The target is a transcriptional regulator from Salinivibrio, and the sequence used here may be just one domain of it.

Target sequence: MNNSLNADEMRAELAADAFVAYVRLLSLHSSDKAQAIKEIAGCTGKSEVTVRGWQKRGVQGRDNAVVMCQFAQLRGFYFGIHMLMPTEKVVARYIDIERARLGYAA

The site is mostly helical. One stretch, from Asp8 to Val20, mixes acidic side chains with small alanines. Another, from Val49 to Arg57, is rich in basic residues. Loops and a helix near the C-terminus complete the surface.

The binder is an antibody Fv with this starting sequence: VH: EVQLVESGGGLVQPGGSLRLSCAASGFTLSKREIHWVRQAPGKGLEWVASIHKRIDRKSYADSVKGRFTISADTSKNTAYLQMNSLRAEDTAVYYCARTGVSGGWFIPGMDYWGQGTLVTVSS VL: DIQMTQSPSSLSASVGDRVTITCRASQSIDDDLAWYQQKPGKAPKLLIYSASSLQSGVPSRFSGSRSGTDFTLTISSLQPEDFATYYCQQEYDDSPILTFGQGTKVEIK

Predicted starting complex, target first:
């Protein structure tokens, strides 16, 4: 039943969800989501095109994630590096949560 | 096991409507970008629509804008394609597919496809 | 819209030949290109993602490359089971539109 809950898929989902959450939070401290994307491009030195793509894939590159965490702090909200770039331990925890939510008995 | 199963195809007259379903199993559909791709008999692949629930985005090919609507029902783990004002050129096999993952990242590519459902629009 | 111009439309080759299929994007799409194989009556099968990465279970005789907006699928030594139609497809991160090339039919003598 639950053969598709694997670490790679969960990590991809968590990373993308985290970036979208980051944009949403930043947009509350700026005029809208488009401005939030522009600000992220500014602080990371990446194009707006690249940054918009992170909505599908999550933030690319640890250096970019570090800068984003620092930028969040300057703008008054918290994002940890492990949220933007999920570790194996974080991924394993969320797999267990998802199994429980689907009623899977281990 | 990841599966996508299309249904709802059939014969319809021009101007008619059909709703296609794409039932997903083995993954959470609302966590993935889902695509409808069609193939007219003897022709190539044509992208039709995508739904990306994470960013609240629905996208359509120009040839179907205003006539087709993509949607998803999270509780049924199913995506839909509502096709209205059907035309002869909409005759095709309709596939659903999902965006793939490799190395812990979403990739540009559709890693699983359904077997397709035939829609025939004929007067 | 990003257009994908695929060539040739068809080709005929012998077993063992090196086969090259190209797609050109009408603008930069980075590496956001996939290659698919489709056999008659079947759904497409992903061969290459991210321009050059081989999908799991795909034979190593398949490879992909990029030079600017030109993308190439290569079959290093054509096998009888490689009779199929091949499609490229862009999924550029910023584009809400996905586009397939028109396909290349590979026929084996």
């Amino acid at each position: 039943m639950n053969n598709s809950l694997n670490a790679d898929e969960m990590r991809a989902e968590l990373a993308a969800d985290a970036f979208v959450a980051y944009v949403r939070l930043l947009s509350l401290h700026s005029s809208d989501k488009a401005q939030a994307i522009k600000e992220i491009a500014g602080c990371t030195g990446k194009s707006e095109v690249t940054v918009r793509g992170w909505q599908k894939r999550g933030v690319q590159g640890r250096d970019n994630a570090v800068v984003m965490c620092q930028f969040a702090q300057l703008r008054g909200f918290y994002f940890g590096i492990h949220m933007l770039m999920p570790t194996e331990k974080v991924v394993a925890r969320y797999i267990d949560i998802e199994r429980a939510r689907l009623g899977y008995a281990a | 096991e990841v599966q996508l199963v299309e249904s709802g195809g059939g014969l319809v007259q021009p101007g008619g409507s059909l709703r296609l379903s794409c039932a997903a199993s083995g993954f959470t559909l609302s966590k993935r970008e889902i695509h409808w791709v069609r193939q007219a008999p003897g022709k190539g692949l044509e992208w039709v629509a995508s739904i990306h629930k994470r960013i609240d985005r629905k996208s359509y090919a120009d040839s179907v804008k205003g006539r087709f609507t993509i949607s998803a029902d999270t509780s049924k783990n199913t995506a839909y394609l509502q096709m209205n004002s059907l035309r002869a050129e909409d005759t095709a096999v309709y596939y659903c597919a999902r965006t793939g993952v490799s190395g812990g990242w979403f990739i540009p590519g559709m890693d699983y496809w359904g077997q397709g459902t035939l829609v025939t629009v004929s007067s | 819209d990003i257009q994908m111009t695929q060539s040739p439309s068809s080709l005929s080759a012998s077993v063992g030949d090196r086969v090259t299929i190209t797609c050109r994007a009408s603008q930069s799409i980075d590496d956001d290109l996939a290659w698919y194989q489709q056999k008659p009556g079947k759904a497409p099968k992903l061969l290459i993602y991210s321009a050059s990465s081989l999908q799991s279970g795909v034979p190593s005789r398949f490879s992909g490359s990029r030079s600017g907006t030109d993308f190439t699928l290569t079959i290093s030594s054509l096998q009888p089971e490689d009779f199929a139609t091949y499609y490229c497809q862009q999924e550029y991160d910023d584009s809400p539109i996905l586009t397939f090339g028109q396909g290349t039919k590979v026929e084996i003598k």

Binder residues carry H: or L: for the heavy or light chain, and target residues have no prefix. Numbering is sequential along each chain. All structures and binding changes here are computed predictions, and none has been checked by measurement. Each variant is built on the incumbent, the best design up to that point, and compared with it.

For this binder, H:V101A is predicted to hinder binding. In CDR-H3, H:Val101 rests against Asp8, Glu9 and Ala12, whereas alanine only grazes Ala12. H:Phe106 picks up Lys56, but the branched side chain's coverage of the acidic helix is probably worth more. The starting design stays the incumbent.

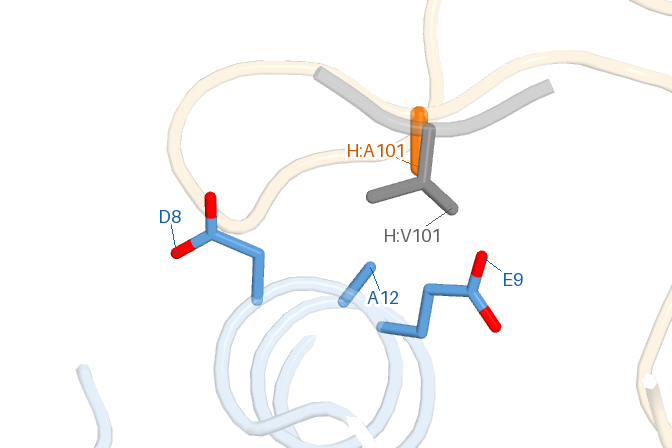
H:V101A beside target Asp8, Glu9 and Ala12, with the old side chain in gray, the new one in orange and target residues in blue. Each close-up shows one of several predicted models, with close polar atoms joined by dashes; the text counts only contacts that most of the models share.

The H:R98H variant shows essentially unchanged predicted binding. H:Arg98 in CDR-H3 forms a salt bridge with Glu9, and the shorter, mostly neutral histidine makes no lasting target contact. H:Trp105 also trades Val59 for Ala15. The bridge appears dispensable, perhaps because H:Arg32 also pairs with Glu9 in the starting design. The swap is not kept.

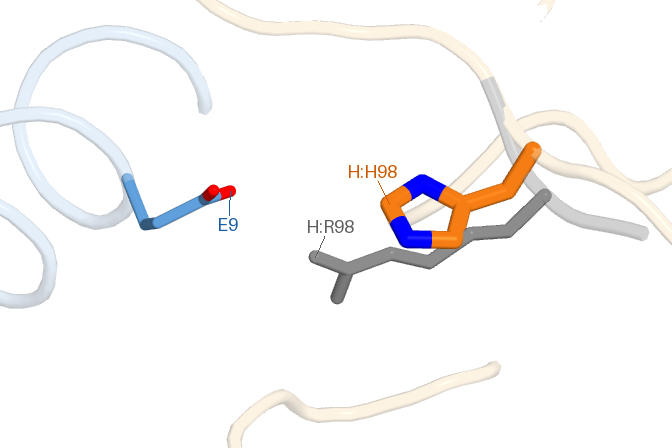
H:R98H with target Glu9.

Grafting H:G104L onto the incumbent is predicted to loosen its grip greatly. The backbone of H:Gly104 in CDR-H3 hydrogen-bonds to Arg11 and to the backbone of Ala12. With leucine, the complex cannot be modelled reliably. Such a close main-chain approach probably leaves no room for a side chain, so glycine stays.

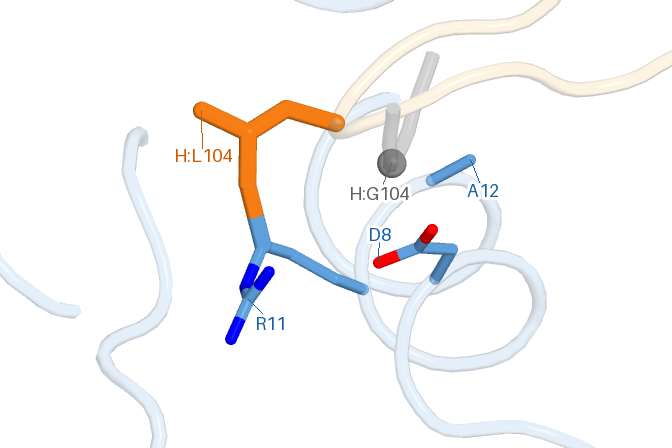
H:G104L with target Asp8, Arg11 and Ala12.

Engineered into the incumbent, H:W105V roughly preserves predicted binding. The CDR-H3 tryptophan spreads over Arg11, Arg57, Val59, Gln60 and Met85, while valine reaches only Arg57. The H:Gly104 bond to Arg11 and the L:Tyr92 contact with Val49 also go. Meanwhile H:Thr28 gains a hydrogen bond to Glu98, and H:Asp111 nears the like-charged Glu9. These contacts do not explain why so much packing can be lost so cheaply. Tryptophan is retained.

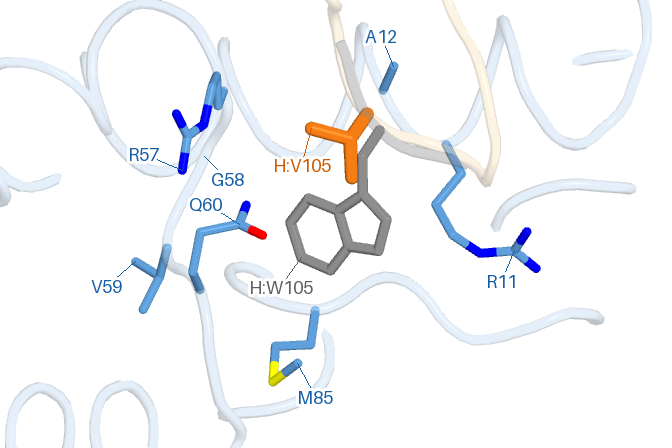
H:W105V with target Arg11, Arg57, Val59, Gln60 and Met85.

Introducing H:F106L raises the binder's predicted affinity. H:Phe106 in CDR-H3 lies between the two helical stretches, touching Ala12, Glu13, Ala16 and Arg57. Leucine keeps only Ala12, the salt bridge from H:Glu33 to Lys56 disappears, and H:Asp111 moves close to Glu9. The contacts alone do not account for the gain, though a smaller nonpolar side chain may sit more easily here than a rigid ring. This variant becomes the incumbent.

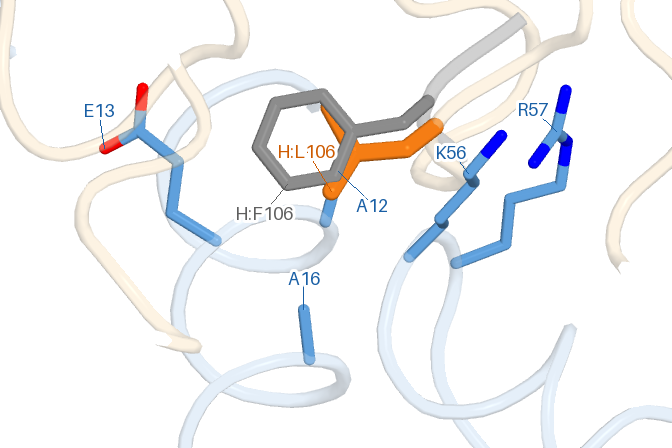
H:F106L with target Ala12, Glu13, Ala16, Lys56 and Arg57.

Owing to H:L106Q, L:Y92M and L:S95W together, the complex is predicted to weaken. Glutamine keeps Ala12, reaches Lys56 and Arg57, and hydrogen-bonds to the Lys56 backbone. In CDR-L3, L:Tyr92 brushes Val49 and Lys56, and L:Ser95 brushes Lys56, but neither replacement holds a target contact.

Elsewhere, H:Thr28 gains a hydrogen bond to Glu13, while H:Lys31 and H:Glu33 settle against Asp17 and Lys56 respectively. H:Arg32 loses a salt bridge with Glu13, and H:Arg54 leaves Val20. The losses may outweigh the gains, but no single swap can be blamed, and none is kept.

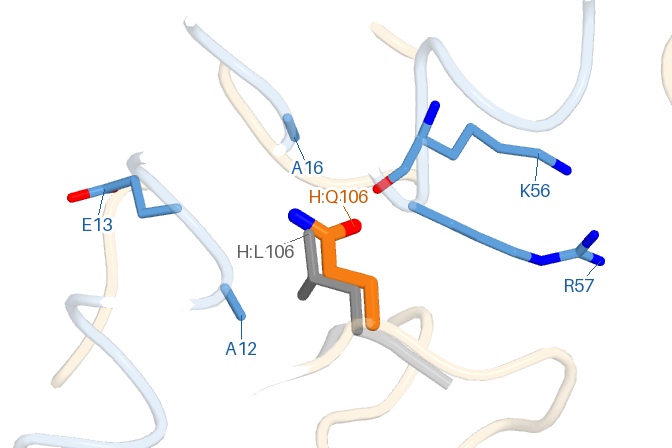
H:L106Q with target Ala12, Glu13, Ala16, Lys56 and Arg57.

For this binder, the combination of H:I55H, H:R98N and L:Y92N is predicted to hinder binding severely. In the incumbent, H:Ile55 of CDR-H2 lies against Val20 and Gln55, H:Arg98 pairs with Glu9, and L:Tyr92 lightly touches Val49 and Lys56. The variant has no dependable bound structure. Since the H:Arg98 bridge was expendable earlier, losing nonpolar packing at H:55 or L:92 is a plausible but untested cause. All three swaps are dropped.

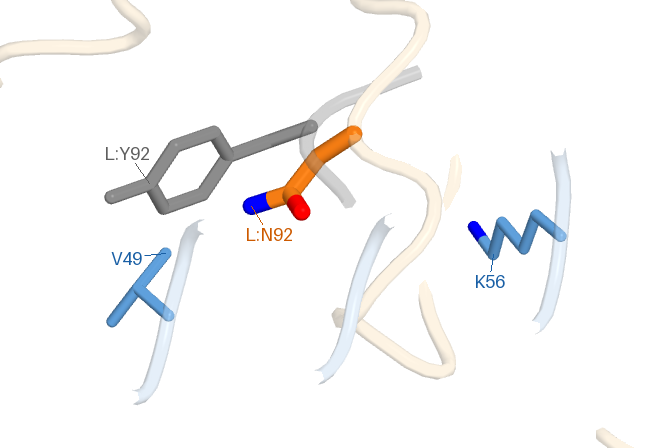
L:Y92N laid onto the earlier design's pose, with target Val49 and Lys56.

The L:D30R variant shows improved predicted binding. L:Asp30 in CDR-L1 has no stable contact with the target. Arginine hydrogen-bonds to Ser47 and Thr50 and lies along Val49. Its length probably lets it span a gap that aspartate cannot, offering hydrogen-bond donors to the hydroxyl-bearing residues and a hydrocarbon stem to the valine. This variant takes over as the incumbent.

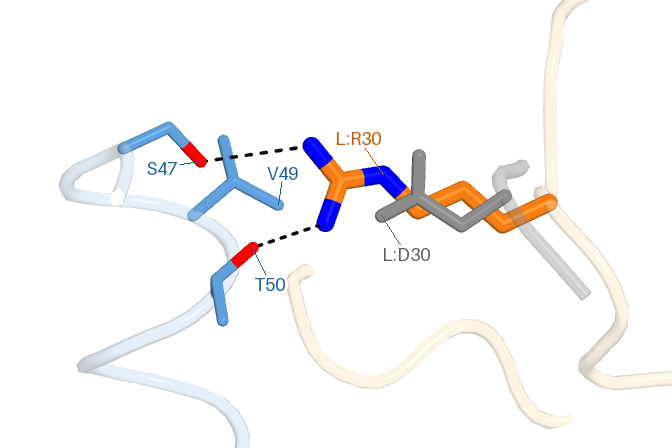
L:D30R with target Ser47, Val49 and Thr50.

Grafting H:R98M, H:V101G and L:E91R onto the incumbent sharply loosens its predicted grip. No trustworthy pose emerges. The swaps remove the charge that pairs with Glu9, strip away the valine covering Asp8, Glu9 and Ala12, and reverse the charge of a CDR-L3 glutamate that skims Lys56 and Arg57. Lost packing and repulsion from the basic helix could both contribute, but they cannot be separated here. The incumbent stands.

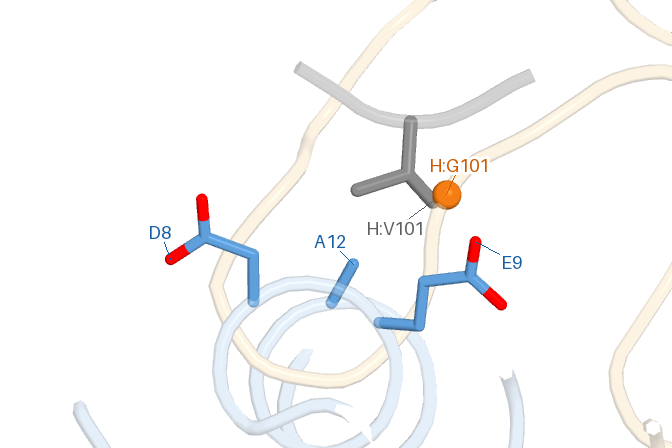
H:V101G laid onto the earlier design's pose, with target Asp8, Glu9 and Ala12.

Engineered into the incumbent together, H:F27V, H:K31N and H:V101Y are predicted to loosen binding greatly. In CDR-H1, H:Phe27 has no persistent target contact, while H:Lys31 leans on Glu13 and forms a salt bridge with Asp17. Asparagine cannot supply that charge, and tyrosine may be too large for the valine's place on the acidic helix. With no credible model of the complex, both ideas remain conjecture. The set is discarded.

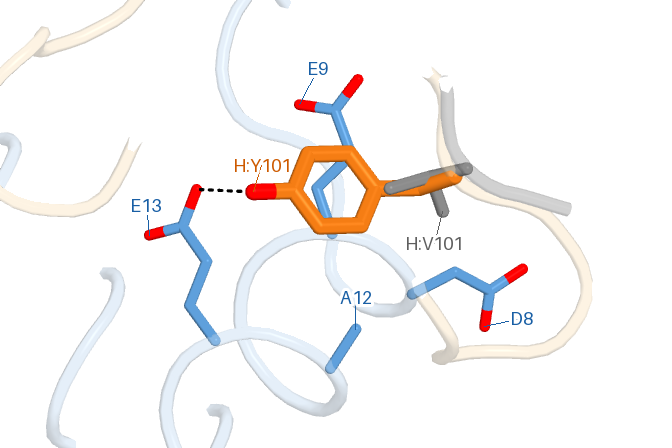
H:V101Y with target Asp8, Glu9, Ala12 and Glu13.

Introducing H:F27Y lowers predicted affinity. Neither ring makes a steady target contact, and the variant even adds packing of H:Lys31 against Asp17 and a salt bridge from H:Arg54 to Glu13. The contacts therefore do not explain the loss. The added hydroxyl may disturb how CDR-H1 is supported from within the antibody. Phenylalanine stays.

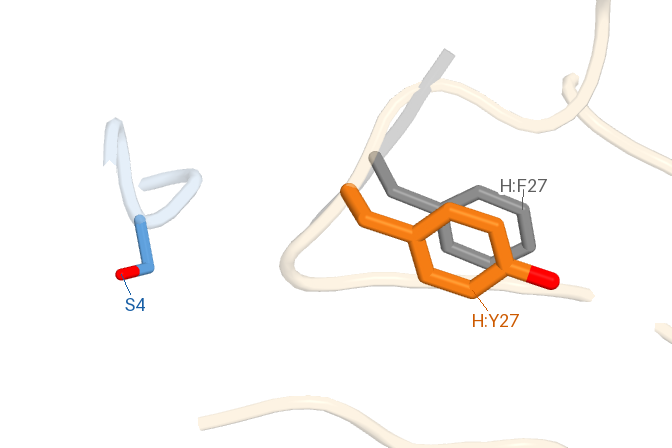
H:F27Y with target Ser4.

Owing to H:G104F, the modelled complex weakens drastically. The variant cannot be placed on the target with confidence. As with leucine, the likely trouble is bulk where the glycine backbone bonds to Arg11 and Ala12. The swap is rejected.

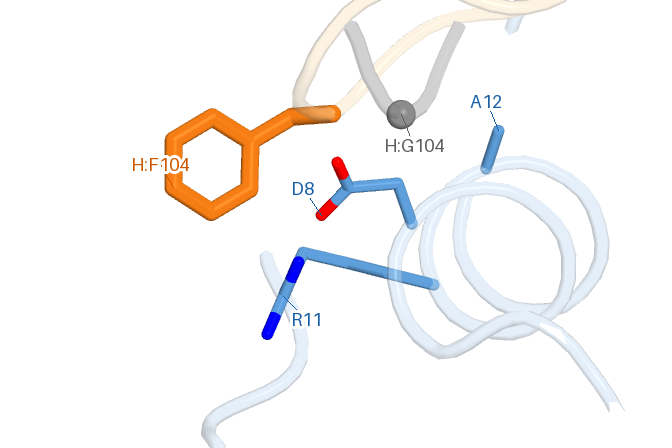
H:G104F with target Asp8, Arg11 and Ala12.

For this binder, H:G104H is expected to hinder binding severely. Again, no reliable pose replaces the one in which glycine meets Arg11 and Ala12. A polar ring fares like the nonpolar side chains, which suggests a need for glycine's small size or backbone freedom. The incumbent is unchanged.

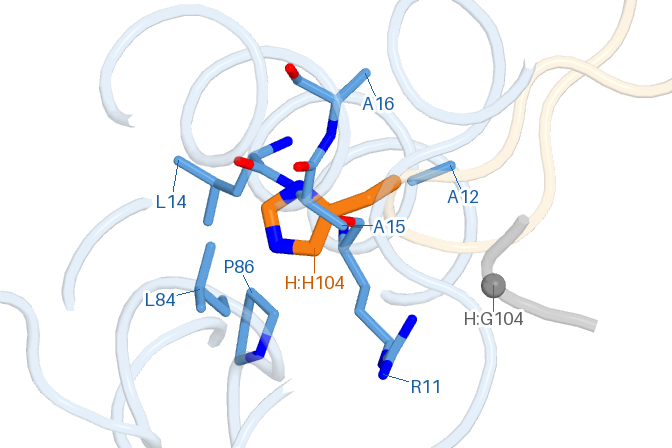
H:G104H laid onto the earlier design's pose, with target residues including Arg11, Ala12, Ala15 and Leu84.

The H:P108M variant shows greatly reduced predicted binding. H:Pro108 in CDR-H3 sits against Arg57, and the methionine version gives no convincing complex. A long nonpolar side chain may crowd this spot or reshape the loop. The swap is not adopted.

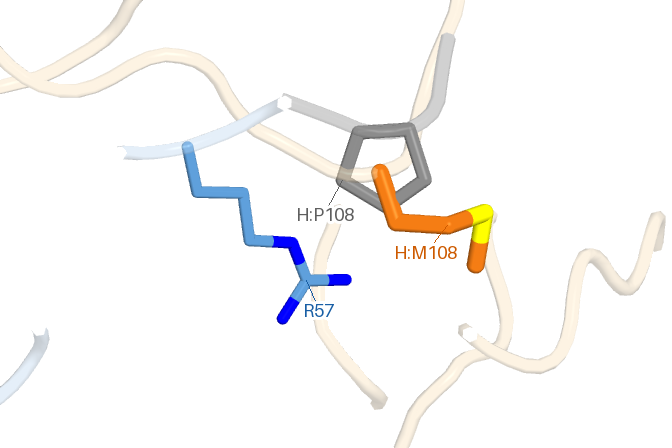
H:P108M with target Arg57.

Grafting H:E33D, H:V101T and H:P108N onto the incumbent improves its predicted grip. H:Glu33 in CDR-H1 only grazes Lys56, and the shorter aspartate has no lasting contact. Threonine, branched like valine, keeps Glu9 and Ala12 but gives up Asp8. Asparagine touches Lys56 and Arg57 lightly, where proline rested on Arg57, so proline is not essential in this setting.

Around them, H:Ile107 loses a backbone hydrogen bond to Arg57, H:Leu106 gains packing against Lys56, and both L:Glu91 and L:Asp93 form salt bridges with Lys56. Better pairing of that lysine may explain the gain, although no swap can be credited alone. All three are carried forward.

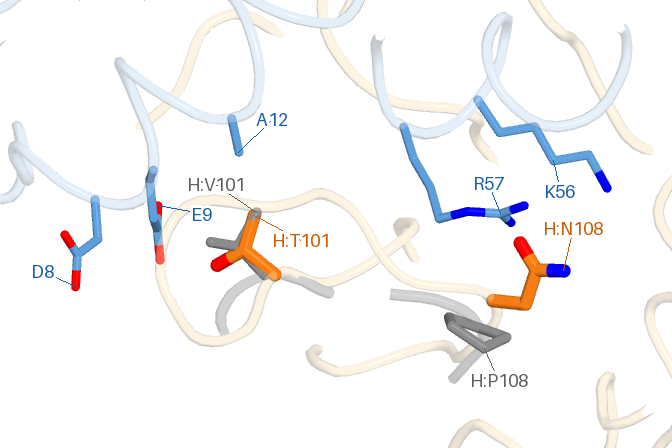
H:V101T and H:P108N with target Asp8, Glu9, Ala12, Lys56 and Arg57.

The best design overall combines H:E33D, H:V101T, H:F106L, H:P108N and L:D30R. It is predicted to bind far better than the starting design, and its interface is modelled with confidence.

Final sequence: VH: EVQLVESGGGLVQPGGSLRLSCAASGFTLSKRDIHWVRQAPGKGLEWVASIHKRIDRKSYADSVKGRFTISADTSKNTAYLQMNSLRAEDTAVYYCARTGTSGGWLINGMDYWGQGTLVTVSS VL: DIQMTQSPSSLSASVGDRVTITCRASQSIRDDLAWYQQKPGKAPKLLIYSASSLQSGVPSRFSGSRSGTDFTLTISSLQPEDFATYYCQQEYDDSPILTFGQGTKVEIK

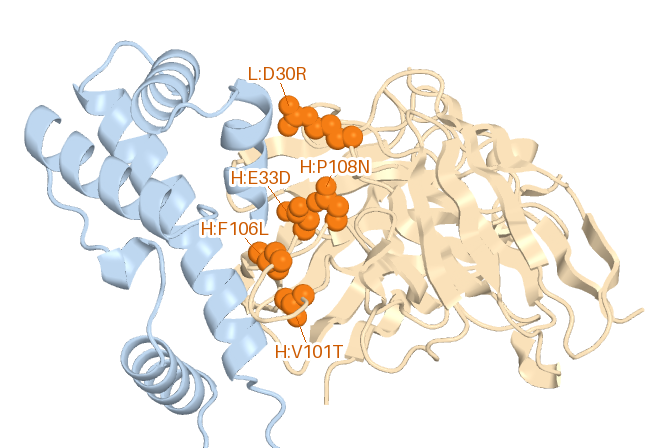
The whole final complex, with the target in pale blue, the binder in pale orange and side chains that differ from the start as orange spheres.

The predictions favor a binder that matches the target's two charged faces. Basic H:Lys31, H:Arg32 and H:Arg54 meet Glu9, Glu13 and Asp17, while acidic L:Glu91, L:Asp93 and L:Asp94 meet Arg52, Lys56 and Arg57. Most of these pairings are seen in the models without being tested singly, as is the packing of H:Ile55 against Val20.

At the center, the predictions favor glycine at H:104, a compact branched side chain at H:101, and leucine over phenylalanine at H:106. At the edge, they favor arginine at L:30, reaching Ser47, Val49 and Thr50. H:Arg98 and H:Trp105 look less critical than their contacts suggest. The changes to avoid, on this computed evidence, are bulk at H:104, alanine at H:101, methionine at H:108 and tyrosine at H:27.